Nanobody design against an Lrp/AsnC family transcriptional regulator

The target was an Lrp/AsnC family transcriptional regulator from Sphingomonadales.

Target sequence: MDRIDEAILKHLSINARAPVNQIAGEVGLSPSACTRRIQALEASGHIQGYSARLGLRRLGYSVTAMVDITLGTEVDEDLARFEAAVGQIDGIVECALVSGGYDYRLKVLCRDLDDYERLHREAMGRLPGVVKISSSFVLRSVPTRSEADALFGGAR

Starting nanobody, numbered sequentially along the chain: QVQLVESGGGLVQAGGSLRLSCAVSGRIPDSSLIGWFRQAPGKEREFVATIIWGADSTLYADSVKGRFTISRDTAKNMVFLQMNSLKIEDTALYYCAVVSFDAIYGGPSESDDDYWGQGTQVTVSS

Predicted starting complex, target first:
Amino acid sequence: MDRIDEAILKHLSINARAPVNQIAGEVGLSPSACTRRIQALEASGHIQGYSARLGLRRLGYSVTAMVDITLGTEVDEDLARFEAAVGQIDGIVECALVSGGYDYRLKVLCRDLDDYERLHREAMGRLPGVVKISSSFVLRSVPTRSEADALFGGAR
Amino acid sequence: QVQLVESGGGLVQAGGSLRLSCAVSGRIPDSSLIGWFRQAPGKEREFVATIIWGADSTLYADSVKGRFTISRDTAKNMVFLQMNSLKIEDTALYYCAVVSFDAIYGGPSESDDDYWGQGTQVTVSS
Repeated sequence: MDRIDEAILKHLSINARAPVNQIAGEVGLSPSACTRRIQALEASGHIQGYSARLGLRRLGYSVTAMVDITLGTEVDEDLARFEAAVGQIDGIVECALVSGGYDYRLKVLCRDLDDYERLHREAMGRLPGVVKISSSFVLRSVPTRSEADALFGGAR
Repeated sequence: QVQLVESGGGLVQAGGSLRLSCAVSGRIPDSSLIGWFRQAPGKEREFVATIIWGADSTLYADSVKGRFTISRDTAKNMVFLQMNSLKIEDTALYYCAVVSFDAIYGGPSESDDDYWGQGTQVTVSS
């Protein structure tokens, strides 16, 4: 992967709908050469996909919870059972095994706090192996640099 | 150090109304849940209502939905519980508290971030 590939990744990370001829012009390639590079980045897995950023509040989702989960035991089969059960819960949109004072961190989207209470009681409270759940509520999201800025921000 | 002082309790006839106040001294994280619990004689302390300190999100126990309204004034560091259509079974010692969400299900937790007032008595007579 060279500097042109990095510039392509940066442009796509900002606007995946940018026309290929626009990206090509900005990185110094013909449109056909730029297309081939994008296809190679997709094939190699440097680009894993494309998606829209959703306006959750406008879509009626006013509660985002960050949830710390502690399990009673941490053998591989117990982790797999927990992760499989998490996969069946629609409101859980991120789940990460973490190092530190708890085992998993979840991101949960709900319409309101009543909806979260129901999900907490009926679904998360029934997850296998859970001994502690700690909920924190996102009050606002703070704008940050993109992944591309972090990875490629110093590149020309 | 957070201190919570409840006021506004008293004797009221069934069907009446009462407004509880909770004065907060000290700093509360904006993500904290602050609200009201109650304990009737011989019963376990139970959740009544809560609000996220930094937001307008509220949660009510089923037994008080539609009758009680929680609100807060962050400029004055105060939380309120407007209690309407009071019933005899609402008689209890009412506590203002800052608790984790998990304390709503299992009652008060022993955590460094949990704070409780001393309570204000509400007595509903027939």

All structures and effects on binding described here came from computation rather than measurement.

Step 1. D30L/Y105T was predicted to be tolerated, and the starting design remained the baseline. In the binder's CDR1, Leu30 lay against target Leu139, as the aspartate had. In CDR3, Tyr105 had made no lasting contact, whereas the smaller threonine rested on target His120, though the pair brought no net gain.

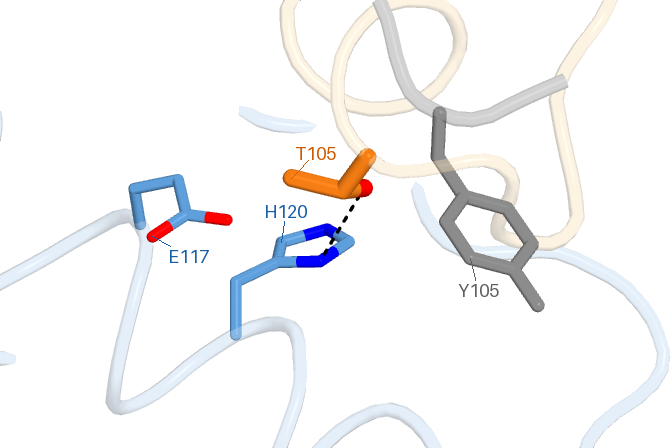
Y105T near target Glu117 and His120, with the old side chain gray, the new one orange and target residues blue. Here and below, any dashes link polar atoms that lie close in one sampled model; a bond that most other predictions lack is treated as absent in the text.

Step 2. L59V/D102Y was inferior by the score and was dropped. CDR2 Leu59 had covered target Leu113, Asp114 and Glu117, while CDR3 Asp102 had hydrogen-bonded to target His120 and touched Ile133. The variant could not be placed reliably, so either a shortened reach at 59 or added bulk at 102 may have been responsible.

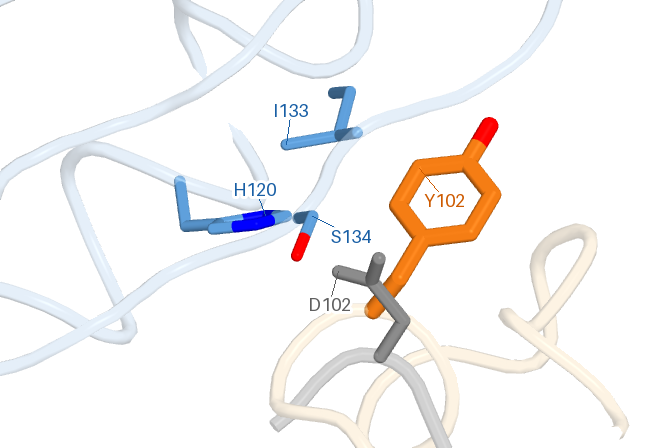
D102Y beside target His120, Ile133 and Ser134.

Step 3. D30L/F101M was expected to enhance affinity and became the baseline. Binder Leu30 stayed on target Leu139. In CDR3, Met101 kept the phenylalanine's contacts with the target helix at Tyr116, Glu117 and His120, but not with Phe137. Binder Asp102 lost its hold on target His120 and Ile133, while binder Tyr105 took over the His120 hydrogen bond and settled against His120 and Arg121. Flexible methionine may have let the loop shift, but neither replacement was tested alone.

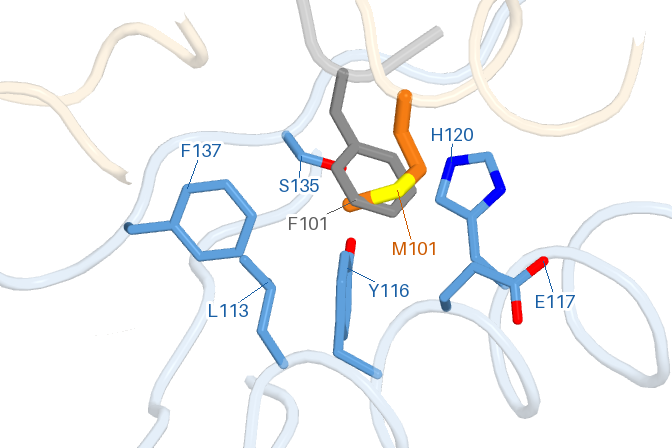
F101M among target Tyr116, Glu117, His120 and Phe137.

Step 4. T58Q/I104H was predicted to be severely damaging. CDR2 Thr58 had only grazed target Leu113, and CDR3 Ile104 target Glu117. Such light contacts did not explain the loss, and the variant had no dependable binding geometry.

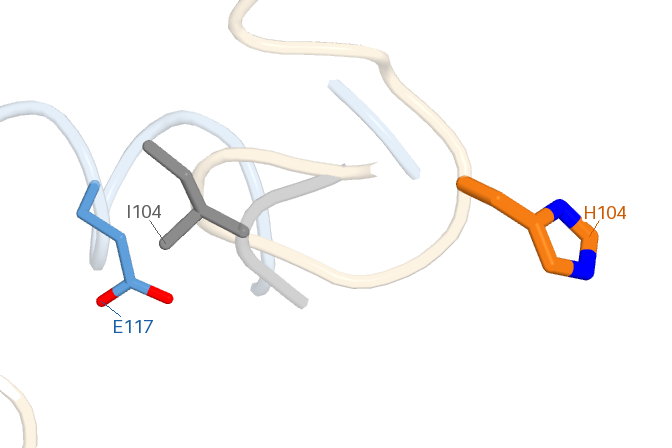
I104H near target Glu117, with the variant laid onto the earlier design's pose.

Step 5. S100D/D102S, superior by the score, was carried forward. In CDR3, Ser100 had lacked a stable partner, but Asp100 hydrogen-bonded to the backbone of Ser135 in a target strand. Binder Ser102 only brushed target His120, like the aspartate before it. A carboxylate is well suited to accepting a backbone hydrogen bond, which offered a plausible reason, although the two replacements were not separated.

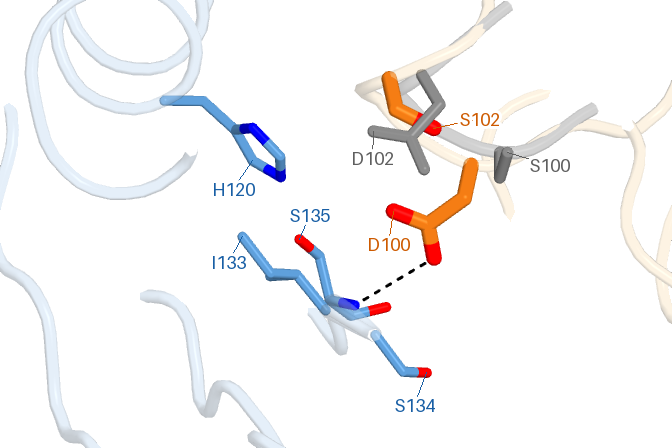
S100D/D102S alongside target His120, Ile133, Ser134 and Ser135.

Step 6. S102E/I104K was expected to reduce affinity sharply. Binder Ser102 and Ile104 had made only glancing contact with target His120 and Glu117, respectively. No convincing complex emerged, perhaps because two long, charged side chains disturbed the shape of CDR3.

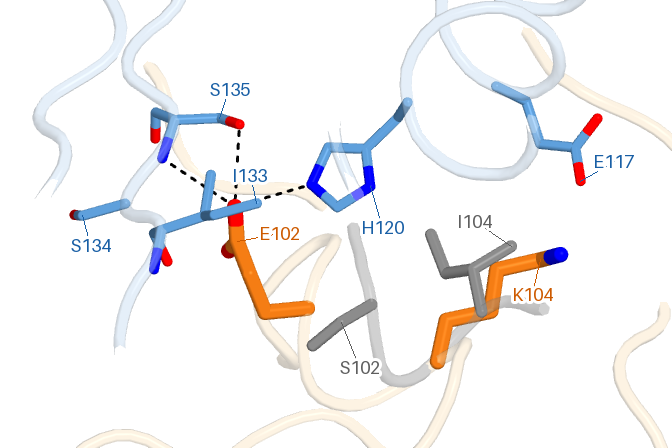
S102E/I104K with target Glu117, His120 and Ile133 to Ser135.

Step 7. S31N/Y105N was level with the baseline by the score and was not kept. CDR1 Ser31 had touched target Ser136 and Phe137, whereas Asn31 reached only Phe137. Binder Asn105 preserved the tyrosine's hydrogen bond to target His120 and contact with Arg121, and also touched Glu117 and bonded to its backbone. Binder Ser102 gained a hydrogen bond to the backbone of target Ile133, and binder Pro108 met target Val131. Gains in CDR3 may have been offset in CDR1.

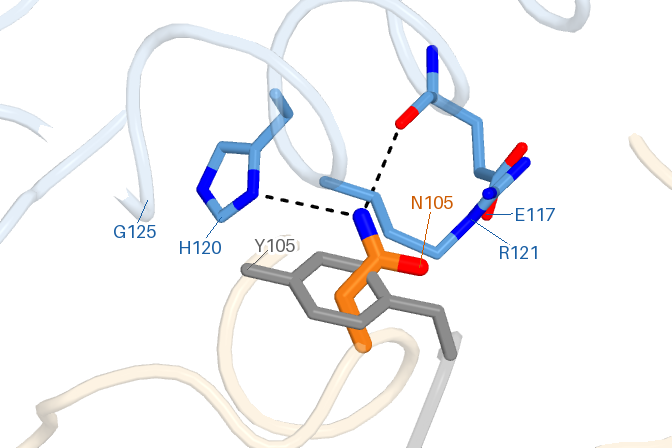
Y105N near target Glu117, His120 and Arg121.

Step 8. G54L/D100R was far inferior by the score. CDR2 Leu54 leaned on target Leu139, which glycine had hardly reached. Binder Arg100 retained the bond to the backbone of target Ser135 and added one to Ser134, while binder Leu33 picked up target Leu113. However, the salt bridge from framework Lys65 to target Asp114 disappeared. The larger side chains may have made their contacts at the cost of the nanobody's overall seating.

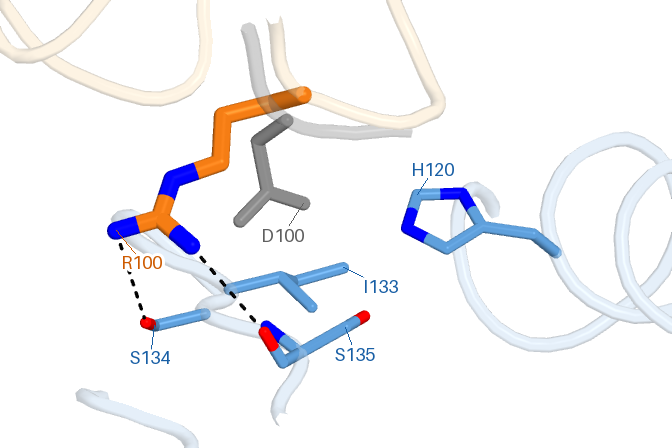
D100R beside target His120 and Ile133 to Ser135.

Step 9. For L59D/D113E, a large reduction in affinity was expected. Binder Leu59 had spanned target Leu113, Asp114 and Glu117, and the binder's own Asp113, in CDR3, had skimmed target Lys132. The variant found no reliable placement. Aspartate at 59 would remove hydrophobic surface and bring a negative charge near two target acids, a likely but unisolated cause.

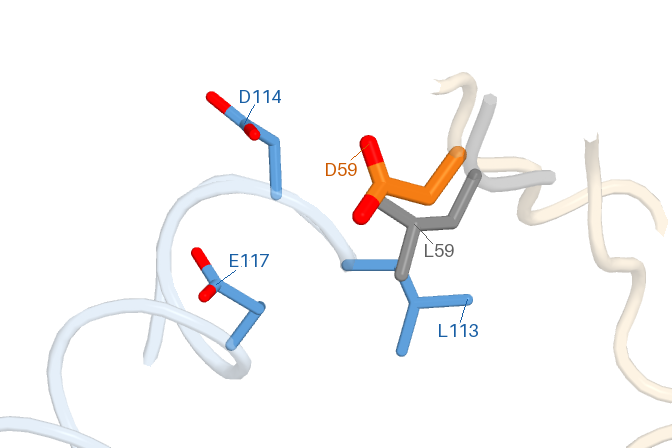
L59D facing target Leu113, Asp114 and Glu117.

Step 10. M101F/Y105S was predicted to be tolerated, leaving the baseline unchanged. Binder Phe101 held the same helix residues as methionine and regained target Phe137, while binder Ser31 lost target Ser136 and Phe137. Binder Ser105 kept the hydrogen bond to target His120 but gave up Arg121. The strand contacts of binder Ser102 and Pro108 from step 7 reappeared, so gains and losses seemed to balance.

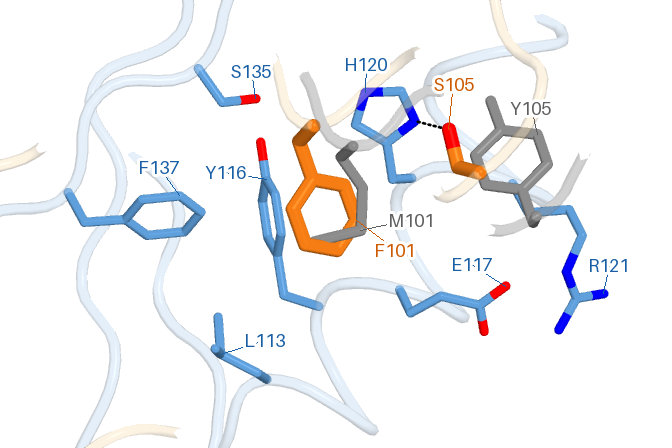
M101F/Y105S among target Tyr116, Glu117, His120, Arg121 and Phe137.

Step 11. L33I/Y105R was predicted to be damaging. In CDR1, Ile33 sat on target Phe137 as leucine had, and binder Met101 now reached that ring too. Binder Arg105 formed a salt bridge with target Glu117 but lost the tyrosine's contacts with His120 and Arg121. The new charge pair may have been a poor exchange for the His120 hydrogen bond, though isoleucine's different branching could also have mattered.

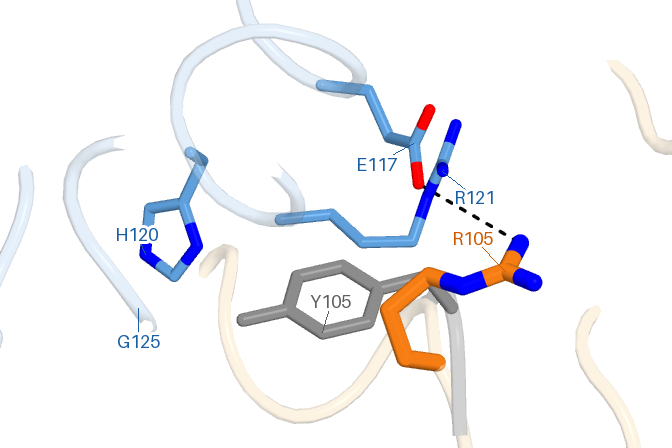
Y105R near target Glu117, His120 and Arg121.

Step 12. Y105T on its own was predicted to be advantageous and entered the baseline. Binder Thr105 kept the tyrosine's hydrogen bond to target His120 and its packing with His120 and Arg121, and added Glu117. Binder Ser102 bonded to the backbone of target Ile133, while binder Pro108 touched target Val131 and made a backbone-to-backbone hydrogen bond with Ile133. The compact side chain probably let CDR3 lie closer to the strand. The same replacement had brought no gain alongside D30L in step 1, suggesting that its value depended on the surrounding loop.

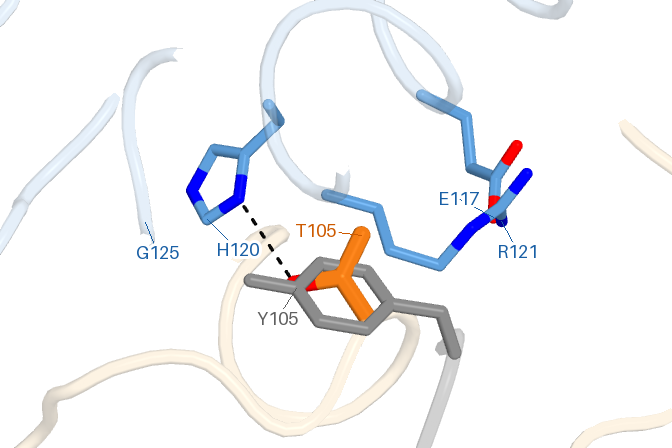
Y105T beside target Glu117, His120 and Arg121.

Step 13. L33Y was expected to reduce affinity greatly. Binder Tyr33 still contacted target Phe137, but binder Ser31 lost that ring and binder Met101 lost its contact with target Leu113. This single replacement suggested that a space suited to leucine could not take a larger, more polar aromatic without displacing its neighbours.

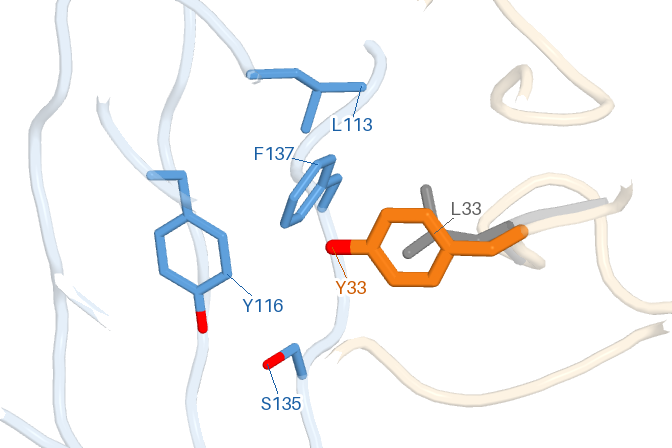
L33Y among target Leu113, Tyr116, Ser135 and Phe137.

Step 14. I52E/D100Y was markedly inferior by the score. CDR2 Ile52 had bridged target Leu113 and Phe137, and binder Asp100 had lain on target Ser134 while bonding to the Ser135 backbone. No trustworthy arrangement was found for the variant. A charge on the hydrophobic patch or a ring in place of the small acceptor could each have done harm.

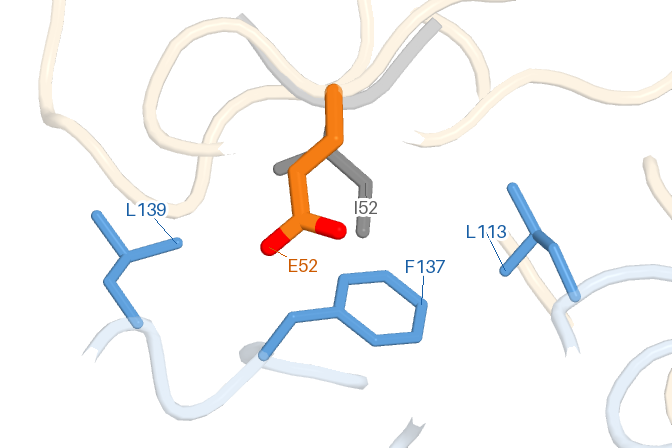
I52E near target Leu113, Phe137 and Leu139, with the variant laid onto the earlier design's pose.

Step 15. T58W/M101Y was predicted to be highly damaging. Binder Thr58 had sat at the fringe of target Leu113 and Asp114, while binder Met101 had nestled among target Leu113, Tyr116, Glu117 and His120. The variant's placement was uncertain. Since phenylalanine had fitted at 101 earlier, the tyrosine hydroxyl or the bulky tryptophan seemed a likelier cause than a ring at 101 as such.

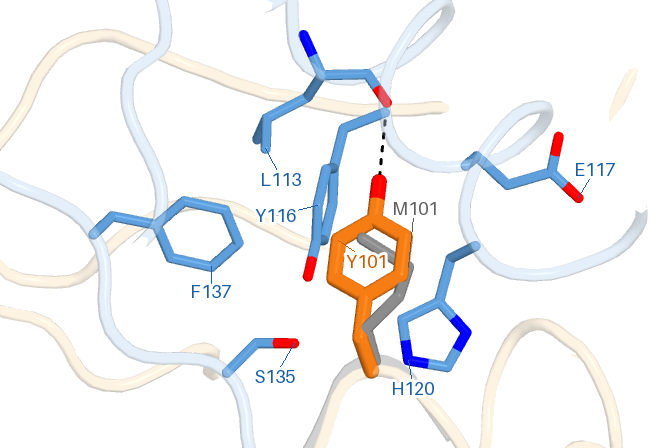
M101Y among target Leu113, Tyr116, Glu117, His120 and Phe137.

The best design came from step 12 and carried D30L/S100D/F101M/D102S/Y105T. It was far superior to the start by the score, and its interface was predicted with moderate confidence.

Final nanobody: QVQLVESGGGLVQAGGSLRLSCAVSGRIPLSSLIGWFRQAPGKEREFVATIIWGADSTLYADSVKGRFTISRDTAKNMVFLQMNSLKIEDTALYYCAVVDMSAITGGPSESDDDYWGQGTQVTVSS

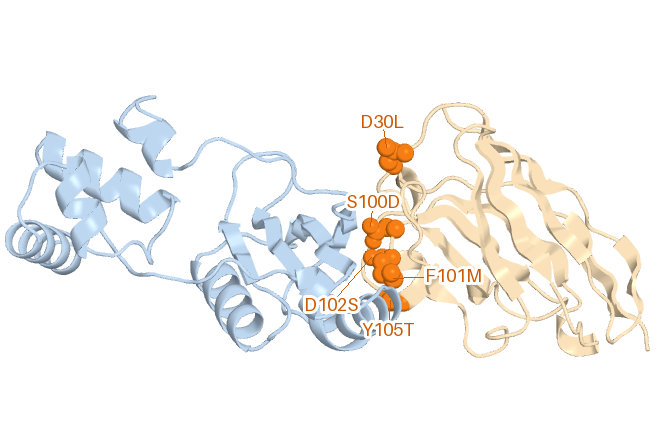
The whole final complex, with the target pale blue, the binder pale orange and side chains that differ from the start as orange spheres.

The predictions favored aliphatic side chains over the target's hydrophobic patch of Leu113, Phe137 and Leu139, supplied by binder Leu30, Leu33, Ile52 and Leu59, with the small Ser31 alongside. Against the target helix, they favored methionine at binder position 101, with phenylalanine a possible alternative, and a compact hydrogen-bonding partner for target His120 at 105, preferably threonine. Along the target strand, binder Asp100, Ser102 and Pro108 bonded to the backbone at Ser135 and Ile133. Salt bridges joined binder Lys65 to target Asp114, and binder Glu110 and Asp113 to target Lys132.

The clearest thing to avoid in the binder was tyrosine at 33. On the weaker evidence of paired replacements, the predictions also disfavored acids at 52 or 59, valine at 59, bulky residues at 54, 58, 100 or 102, tyrosine at 101, histidine or lysine at 104, and arginine at 105.